The target is a cupin 2 conserved barrel domain-containing protein from Actinomycetes, possibly just one domain of it. An antibody Fv meets it at a site formed by a helix, several strands and neighbouring loops.

Target sequence: MTTNNLYTLADRLLEQAREARAGRASETVRGHGDRLRETVIALLAGQALNDHESPGEATLQVLRGEVRLTVPAGPDGTGGGEAALVAGDRTDIPPMRHGLSADTDAVVLLTVAL

Starting design: VH: QVQLQESGPGLVKPSETLSLTCTVSGFSAKNYLIHWVRQAPGKGLEWLGVIFTSGYTSYNTPFTSRLTISVDTSKNQFSLKLSSVTAADTAVYYCARMYKSSLDHWGQGTLVTVSS VL: EIVLTQSPDFQSVTPKEKVTITCRASQSVYKQLHWYQQKPDQSPKLLIKHATYLESGIPSRFSGSGSGTDFTLTINSLEAEDAATYYCQQSYTRLLTFGQGTKLEIK

Co-folded model of the target and the binder:
């Protein structure tokens, strides 16, 4: 049994992001051999992750700061845009391409069911 | 030798639009966040807004209807426009660069007086 | 909106004394709190970032402490050139805010 305090991990990852050239740091807290994957990602203000397709069902939870989630329009050309999220917010990530950018120093929990 | 320099007219009439330029050197405008901050005479610092490298802007609440921040990356220039000004908008206006979440370099500031 | 309240608003100080300025946030800003020095007729200058990290080129007599809601800037042996107004600023939310400032003057 492994217990993680996500805010302690968030603090450490923000320190690592400050030292990293890209201004980002992450740690997988659940993933090896599992269908449920959980990754904590720190981004300094202004940093972003490139658009990716989700490998499965996914959610995003904001632990610290403020982020924007970019979602492409759906198959019928409707939807899409940007969603602003703050600490405490949680959202589903649609199965299509998506991007994430930090408006402040931020930490998120990404959960993926494979 | 990171430098930021604000410029624009020193006097603006009430109800008109205040327009300022921040010219940057020693770094590329497309790679850094630029914030605008102002300071009324004898008063403290007031944050106005930011432009992100994506072009997204975020403004302080009292200014959301009057403020526009933009960038021209080919000229390494940022712009601020504040419409419908009054005497309350008289201040020194600064642009400042954010690096790793703090405002590490500031321009010299430019005084804008709103007066008839 | 996160309100930062500094204390004191003004302090008259003697060279070589230890000076302490406080900043209290209306809600936790974690470590996303920065300190700036502004001398008369000059732009603000970054002193301390992320509550405790001294900016390059700033004298070691300056230090910062705290996290959450309560933060302190300390000048450990005041010099005459330290007469200025000091501001705290939070970057925890996208709506950046500054404290009202603390003016230090030399006696």
């Amino acid at each position: 049994m492994t217990t993680n305090n996500l805010y302690t991990l968030a603090d450490r990852l923000l320190e690592q992001a400050r030292e990293a050239r890209a201004g980002r740091a992450s740690e997988t807290v659940r993933g090896h051999g599992d269908r449920l994957r959980e990754t904590v990602i720190a981004l300094l203000a202004g940093q972003a992750l490139n658009d990716h397709e989700s490998p499965g069902e996914a959610t995003l939870q904001v632990l610290r700061g403020e982020v924007r989630l970019t979602v492409p329009a759906g198959p019928d050309g409707t939807g899409g845009g940007e969603a602003a999220l703050v600490a405490g917010d949680r959202t589903d990530i649609p199965p299509m391409r998506h991007g994430l950018s930090a408006d402040t120093d931020a930490v998120v929990l990404l959960t993926v069911a494979l | 030798q990171v430098q930021l320099q604000e410029s624009g007219p020193g006097l603006v009439k009430p109800s008109e639009t205040l327009s300022l330029t921040c010219t940057v050197s020693g770094f590329s405008a497309k790679n850094y966040l630029i914030h605008w901050v102002r300071q009324a005479p004898g008063k403290g610092l007031e944050w106005l807004g930011v432009i992100f490298t994506s072009g997204y802007t975020s403004y302080n609440t009292p200014f959301t209807s009057r403020l526009t921040i933009s960038v021209d990356t080919s000229k390494n220039q940022f712009s601020l426009k504040l419409s419908s000004v009054t005497a309350a908008d008289t201040a020194v206006y600064y642009c400042a660069r954010m690096y790793k979440s703090s405002l590490d370099h500031w321009g010299q500031g430019t005084l804008v007086t709103v007066s008839s | 909106e996160i309100v930062l309240t500094q204390s004191p608003d003004f302090q008259s100080v003697t060279p070589k004394e230890k000076v302490t300025i406080t900043c209290r946030a209306s809600q936790s800003v974690y470590k996303q709190l920065h300190w700036y020095q502004q001398k008369p007729d000059q732009s603000p200058k970054l002193l301390i970032k992320h509550a405790t990290y001294l900016e390059s080129g700033i004298p070691s007599r300056f230090s910062g402490s705290g996290s959450g809601t309560d933060f302190t800037l300390t000048i450990n042996s005041l010099e005459a050139e330290d007469a200025a107004t000091y501001y705290c600023q939070q970057s925890y939310t996208r709506l950046l805010t500054f404290g009202q400032g603390t003016k230090l003057e030399i006696k």

Binder residues are marked HC (heavy chain) or LC (light chain), and unmarked residues are the target's. Numbering is sequential along each chain. All structures and binding outcomes here are computed, with no measurements behind them. Each design mutates the template, the best design so far, which is initially the starting one.

Problem. Is LC T93A, in CDR-L3, likely to gain or lose affinity?

Solution. It is predicted to lose a great deal. The threonine only grazes E66 and T104, and the alanine design cannot be placed reliably. Such light contacts do not explain the loss.

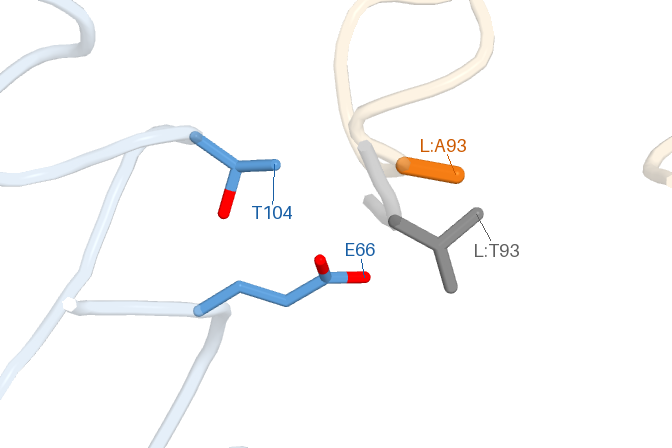
LC T93A near E66 and T104, with the old side chain gray, the new one orange and target residues blue. The close-ups each come from a single predicted structure, whose polar contacts are dashed; a bond that most other predictions lack is treated as absent in the text.

Problem. How does HC K100G with LC S91E stack up against the template?

Solution. Far behind in predicted binding. The CDR-H3 lysine hydrogen-bonds to the R18 backbone and lies against R18 and L44, while the CDR-L3 serine brushes T104. The mutant has no dependable pose, and either mutation could be responsible.

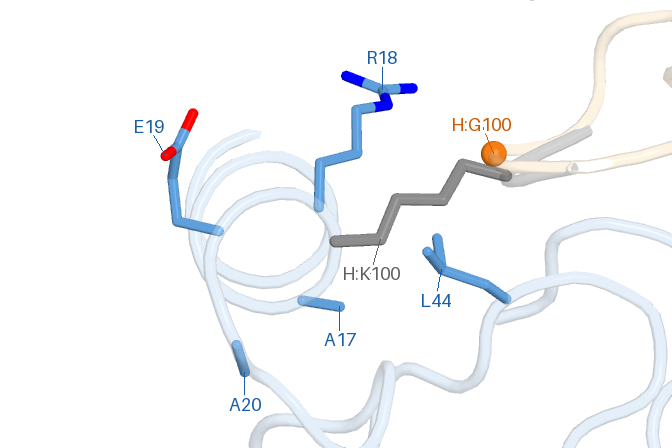
HC K100G, overlaid on the template's pose, near R18 and L44.

Problem. Does HC K100R disrupt association or promote it?

Solution. Modelled association is severely disrupted. Arginine keeps the positive charge, yet no clear binding mode emerges. This suggests that lysine's fit beside R18 and L44 also depends on its slim shape and compact amine.

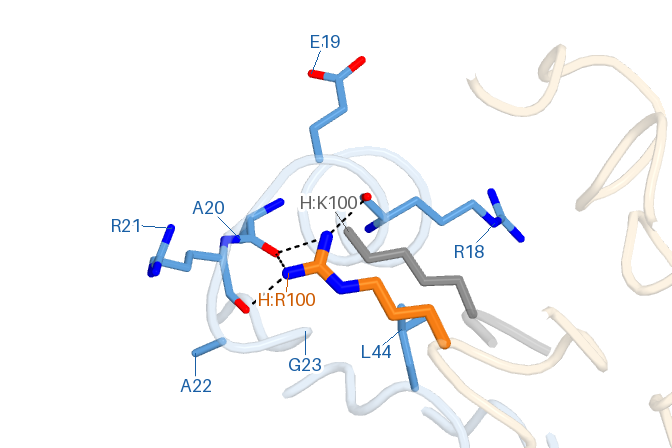
HC K100R beside R18, A20 and L44.

Problem. After HC Y56F, in CDR-H2, does the binder attach better than before?

Solution. No, it is predicted to attach less well. Tyrosine rests against R68, whereas phenylalanine's placement is uncertain. Only the hydroxyl is removed, so a polar group may be useful here.

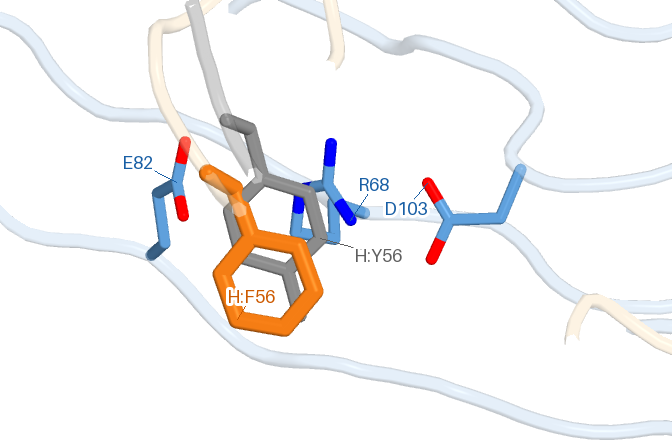
HC Y56F near R68, E82 and D103.

Problem. You are considering ordering LC Y30D. Does it bind better or worse than the template?

Solution. Far worse, by prediction. The CDR-L1 tyrosine hydrogen-bonds to D11 and leans on D11 and R64. Aspartate's contacts are unresolved, but it lacks the ring and may repel D11.

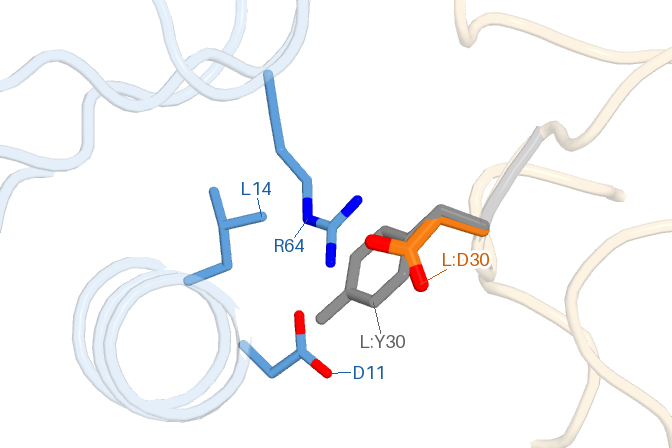
LC Y30D, overlaid on the template's pose, near D11 and R64.

Problem. Assess whether HC L33M with HC K100L gains or loses affinity.

Solution. A large loss is expected. The CDR-H1 leucine sits against A45 and G46, and the double mutant finds no convincing pose. Losing the lysine's hydrogen bond to R18 is a plausible cause, though the mutations are not separated here.

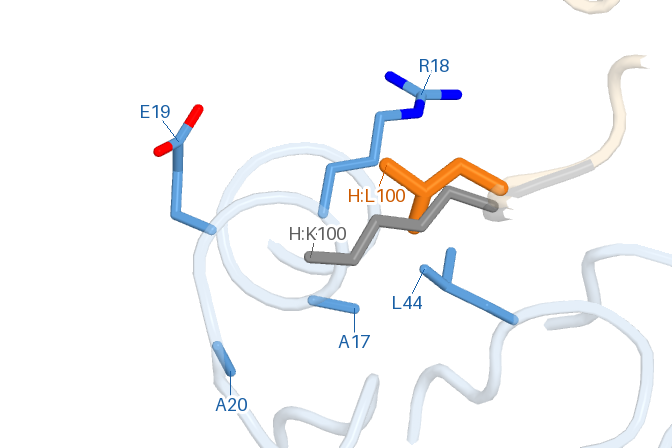
HC K100L, overlaid on the template's pose, near R18 and L44.

Problem. Where does LC Y92F, in CDR-L3, stand against the template?

Solution. Far behind in computed binding, with no settled pose. The tyrosine only skims G65, E66 and T104. Its polar tip may matter, but the contacts do not show why.

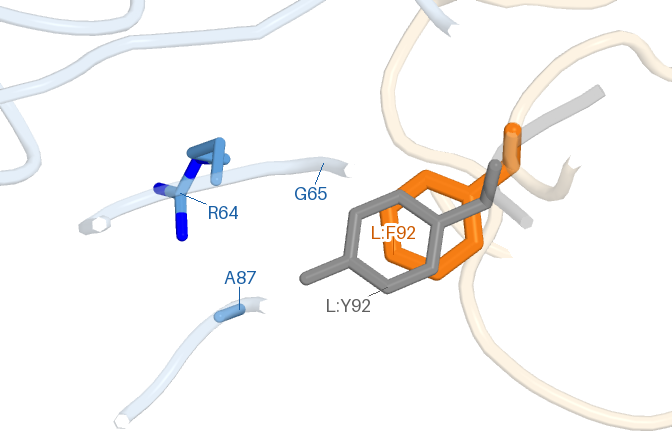
LC Y92F near R64, G65 and A87.

Problem. Do HC Y56W and LC Y30F together hinder association or help it?

Solution. They hinder it in the model. The original tyrosines touch R68 (HC) and D11 and R64 (LC), and their replacements cannot be located confidently. Both positions stay aromatic but lose a hydroxyl, which could matter at either.

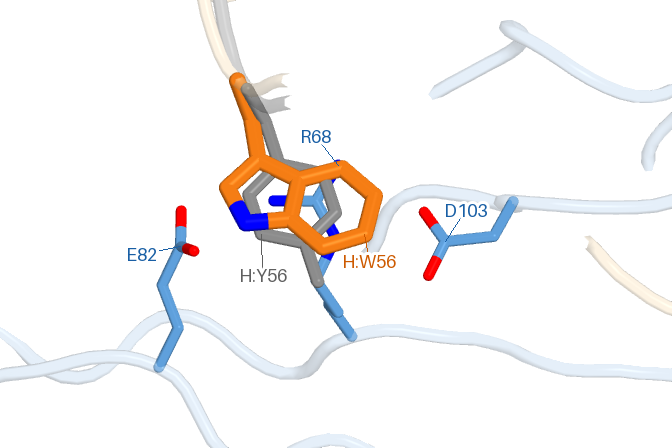
HC Y56W near R68, E82 and D103.

Problem. With HC T53E and LC Y30E, does the binder attach better?

Solution. No, predicted attachment weakens and the pose is uncertain. The CDR-H2 threonine hardly reaches G46, while the tyrosine hydrogen-bonds to D11. An acid facing D11 may again be unfavorable, but its effect is not isolated.

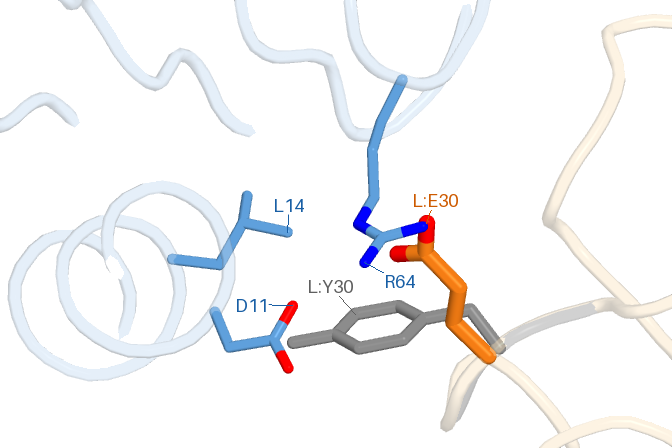
LC Y30E, overlaid on the template's pose, near D11 and R64.

Problem. If you order HC T53R, should you expect better or worse binding?

Solution. Worse binding is expected. A small residue at the edge of G46 becomes long and charged, and no trustworthy pose results. Crowding is possible, though that faint contact settles little.

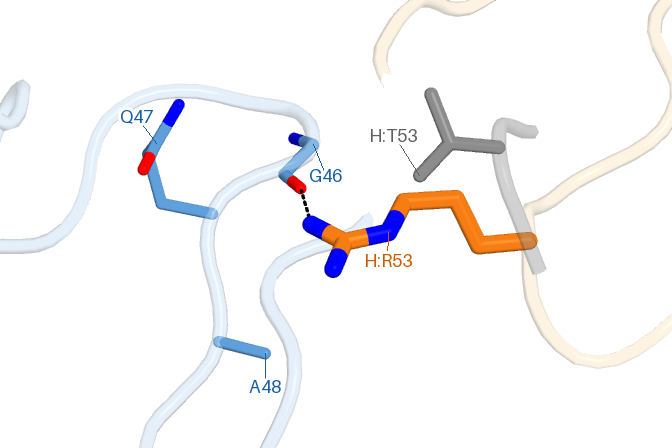
HC T53R beside G46, Q47 and A48.

Problem. Judge whether LC R94I is likely to raise or lower affinity.

Solution. Predicted affinity falls steeply. This CDR-L3 arginine forms salt bridges with E66 and D103, and its backbone hydrogen-bonds to E66. Isoleucine has no charge to offer these acids, which probably explains why the modelled complex becomes uncertain.

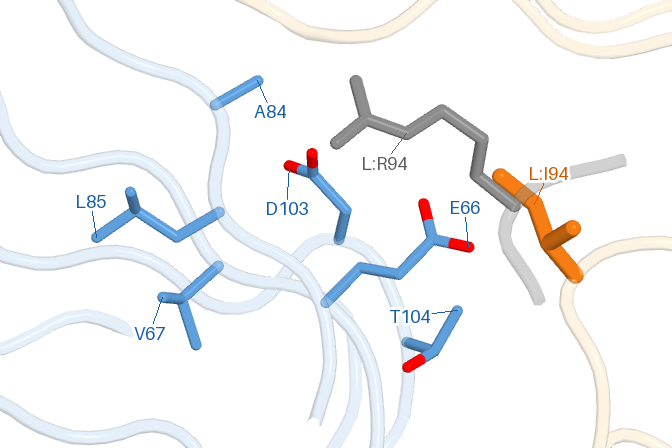
LC R94I near E66 and D103.

Problem. How does HC S101G, in CDR-H3, compare with the template?

Solution. It is ahead in predicted binding and becomes the template. Serine's hydrogen bond to D105 gives way to a backbone-to-backbone bond between glycine and A45. HC K100 leaves R18, gaining a bond to the R21 backbone and contact with G23. LC K31 now meets R18, while LC H50 loses its hydrogen bond there. Glycine's small size and flexibility may let the loop settle differently.

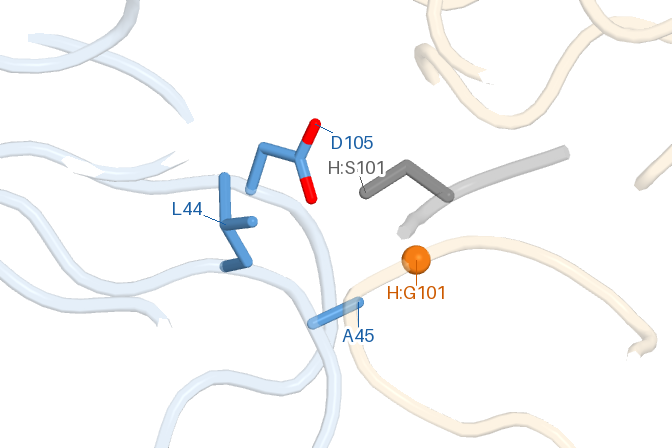
HC S101G near L44, A45 and D105.

Problem. Does HC F52H with HC K100W disrupt association or promote it?

Solution. Computed association is badly disrupted. The CDR-H2 phenylalanine lies against D103, and the lysine now bonds to the A20 and R21 backbones. The new contacts are unclear. Tryptophan probably cannot reproduce those bonds, though histidine may also contribute.

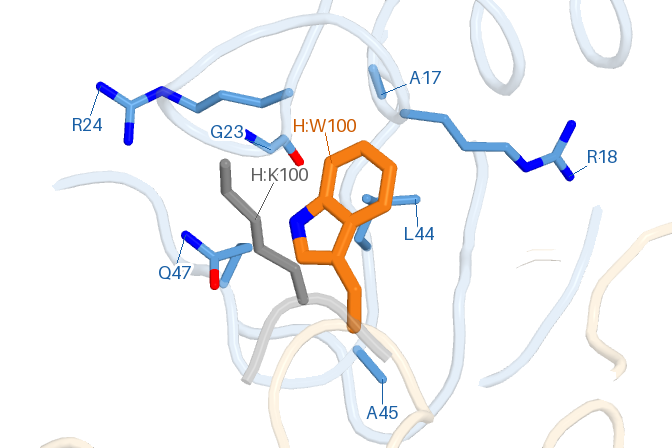
HC K100W, overlaid on the template's pose, near G23 and L44.

Problem. Can you say whether HC K100F makes the binder attach better?

Solution. It is predicted to attach far less well, with no reliable placement. Lysine both hydrogen-bonds and lies along R21, G23 and L44. Phenylalanine offers only nonpolar surface, which appears insufficient.

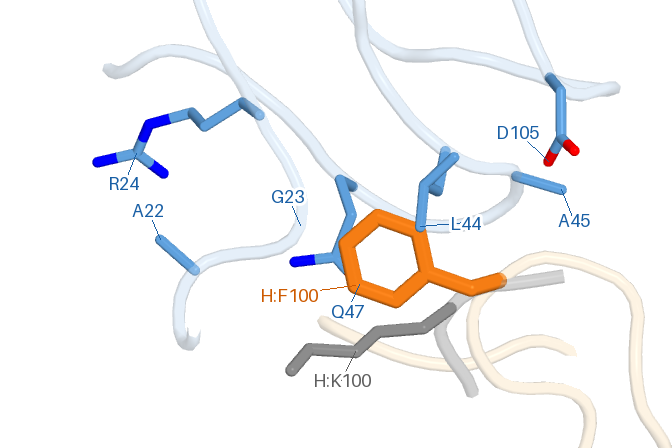
HC K100F, overlaid on the template's pose, near G23 and L44.

Problem. A design with HC Y56S and LC Y92N is available to order. Does it bind better or worse?

Solution. Better, by prediction, and both mutations enter the template. HC S56 trades tyrosine's contact with R68 for a hydrogen bond to E82, a good partner for a hydroxyl. LC N92, like its predecessor, just brushes T104. The bond from HC G101 to A45 and the contact of LC H50 with L44 are lost. Both positions keep a polar tip, unlike the earlier phenylalanines, but neither mutation can be credited alone.

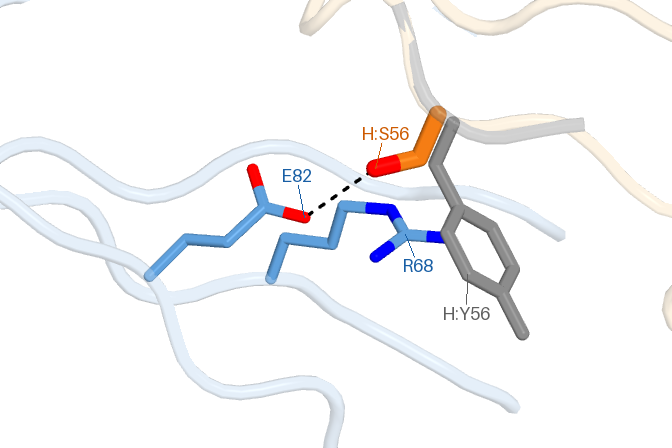
HC Y56S near R68 and E82.

Problem. Assess whether LC R94L is likely to gain or lose affinity.

Solution. A large loss is predicted, and the pose is undetermined. Although the arginine sits near the like-charged R68, it still bridges E66 and D103. As with isoleucine, removing those salt bridges seems costly.

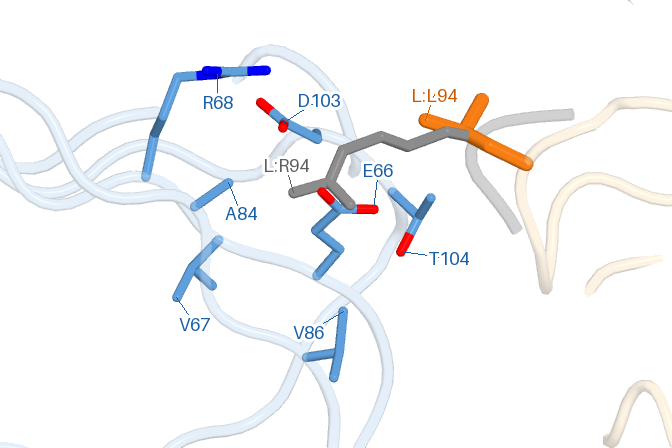
LC R94L near E66, R68 and D103.

Problem. How does HC L33M alone stack up against the template?

Solution. Ahead in modelled binding, so it is carried forward. Leucine's contact with G46 becomes methionine's with A45, and the backbone bond from HC G101 to A45 returns. The unbranched side chain may accommodate this loop better. That points to HC K100L in the earlier paired loss, although the template has since changed.

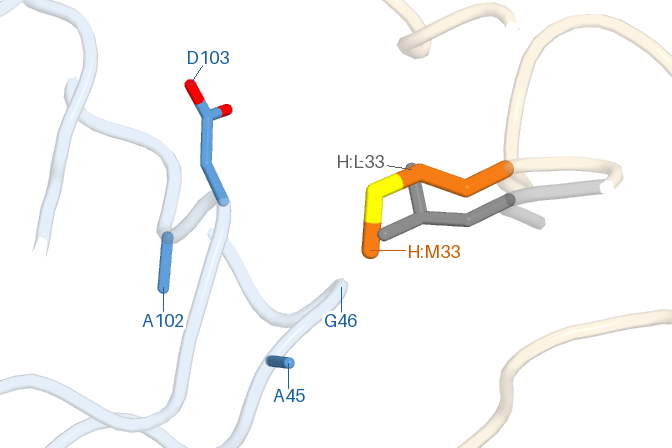
HC L33M near A45 and G46.

Problem. Does HC K100M hinder association or help it?

Solution. It strongly hinders predicted association, leaving no credible pose. Methionine resembles lysine's flexible stem but lacks the amine, suggesting that the hydrogen bonds to the A20 and R21 backbones are important.

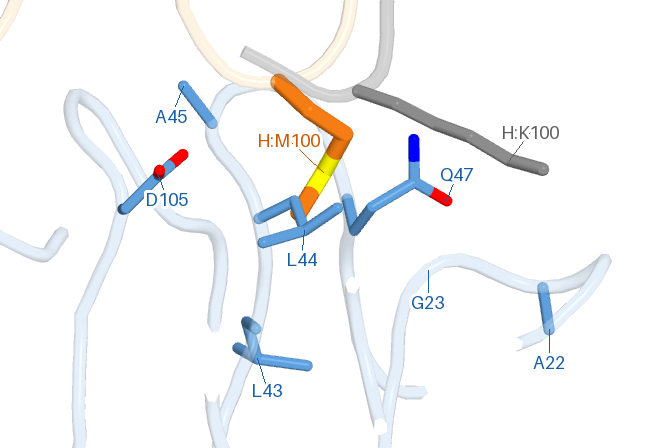
HC K100M, overlaid on the template's pose, near G23 and L44.

The best design overall carries HC L33M, HC Y56S, HC S101G and LC Y92N. It has a confidently modelled interface and is predicted to bind far better than the starting design.

Final design: VH: QVQLQESGPGLVKPSETLSLTCTVSGFSAKNYMIHWVRQAPGKGLEWLGVIFTSGSTSYNTPFTSRLTISVDTSKNQFSLKLSSVTAADTAVYYCARMYKGSLDHWGQGTLVTVSS VL: EIVLTQSPDFQSVTPKEKVTITCRASQSVYKQLHWYQQKPDQSPKLLIKHATYLESGIPSRFSGSGSGTDFTLTINSLEAEDAATYYCQQSNTRLLTFGQGTKLEIK

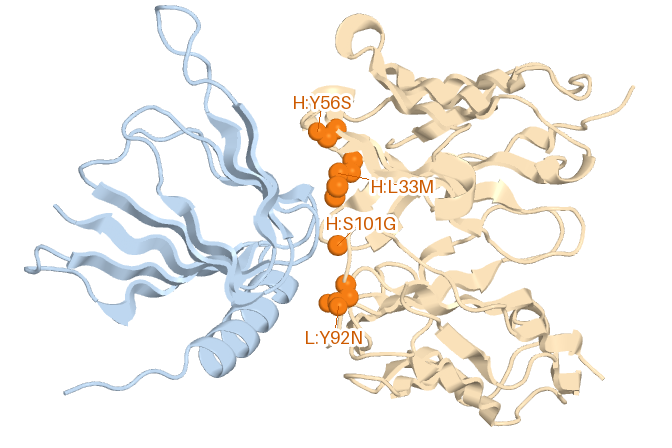
The final complex, with the target pale blue, the binder pale orange and side chains that differ from the start as orange spheres.

Against this target, the predictions favor two positively charged anchors: lysine at HC 100, bonding to the backbone of A20 and R21, and arginine at LC 94, pairing with E66 and D103. Around A45, they favor glycine at HC 101 and flexible methionine at HC 33. HC S54 and HC S56 offer hydroxyls to E82, and LC 92 appears best kept polar. Aromatic residues extend the interface, with HC F52 on R68 and D103, LC Y30 on R64, and LC Y53 hydrogen-bonding to E15 and E19.

The predictions disfavor every tested replacement of HC K100, even arginine, along with hydrophobic residues at LC 94, acids at LC 30 and phenylalanine at HC 56 or LC 92. They also favor keeping the threonines at HC 53 and LC 93, however lightly these touch the target.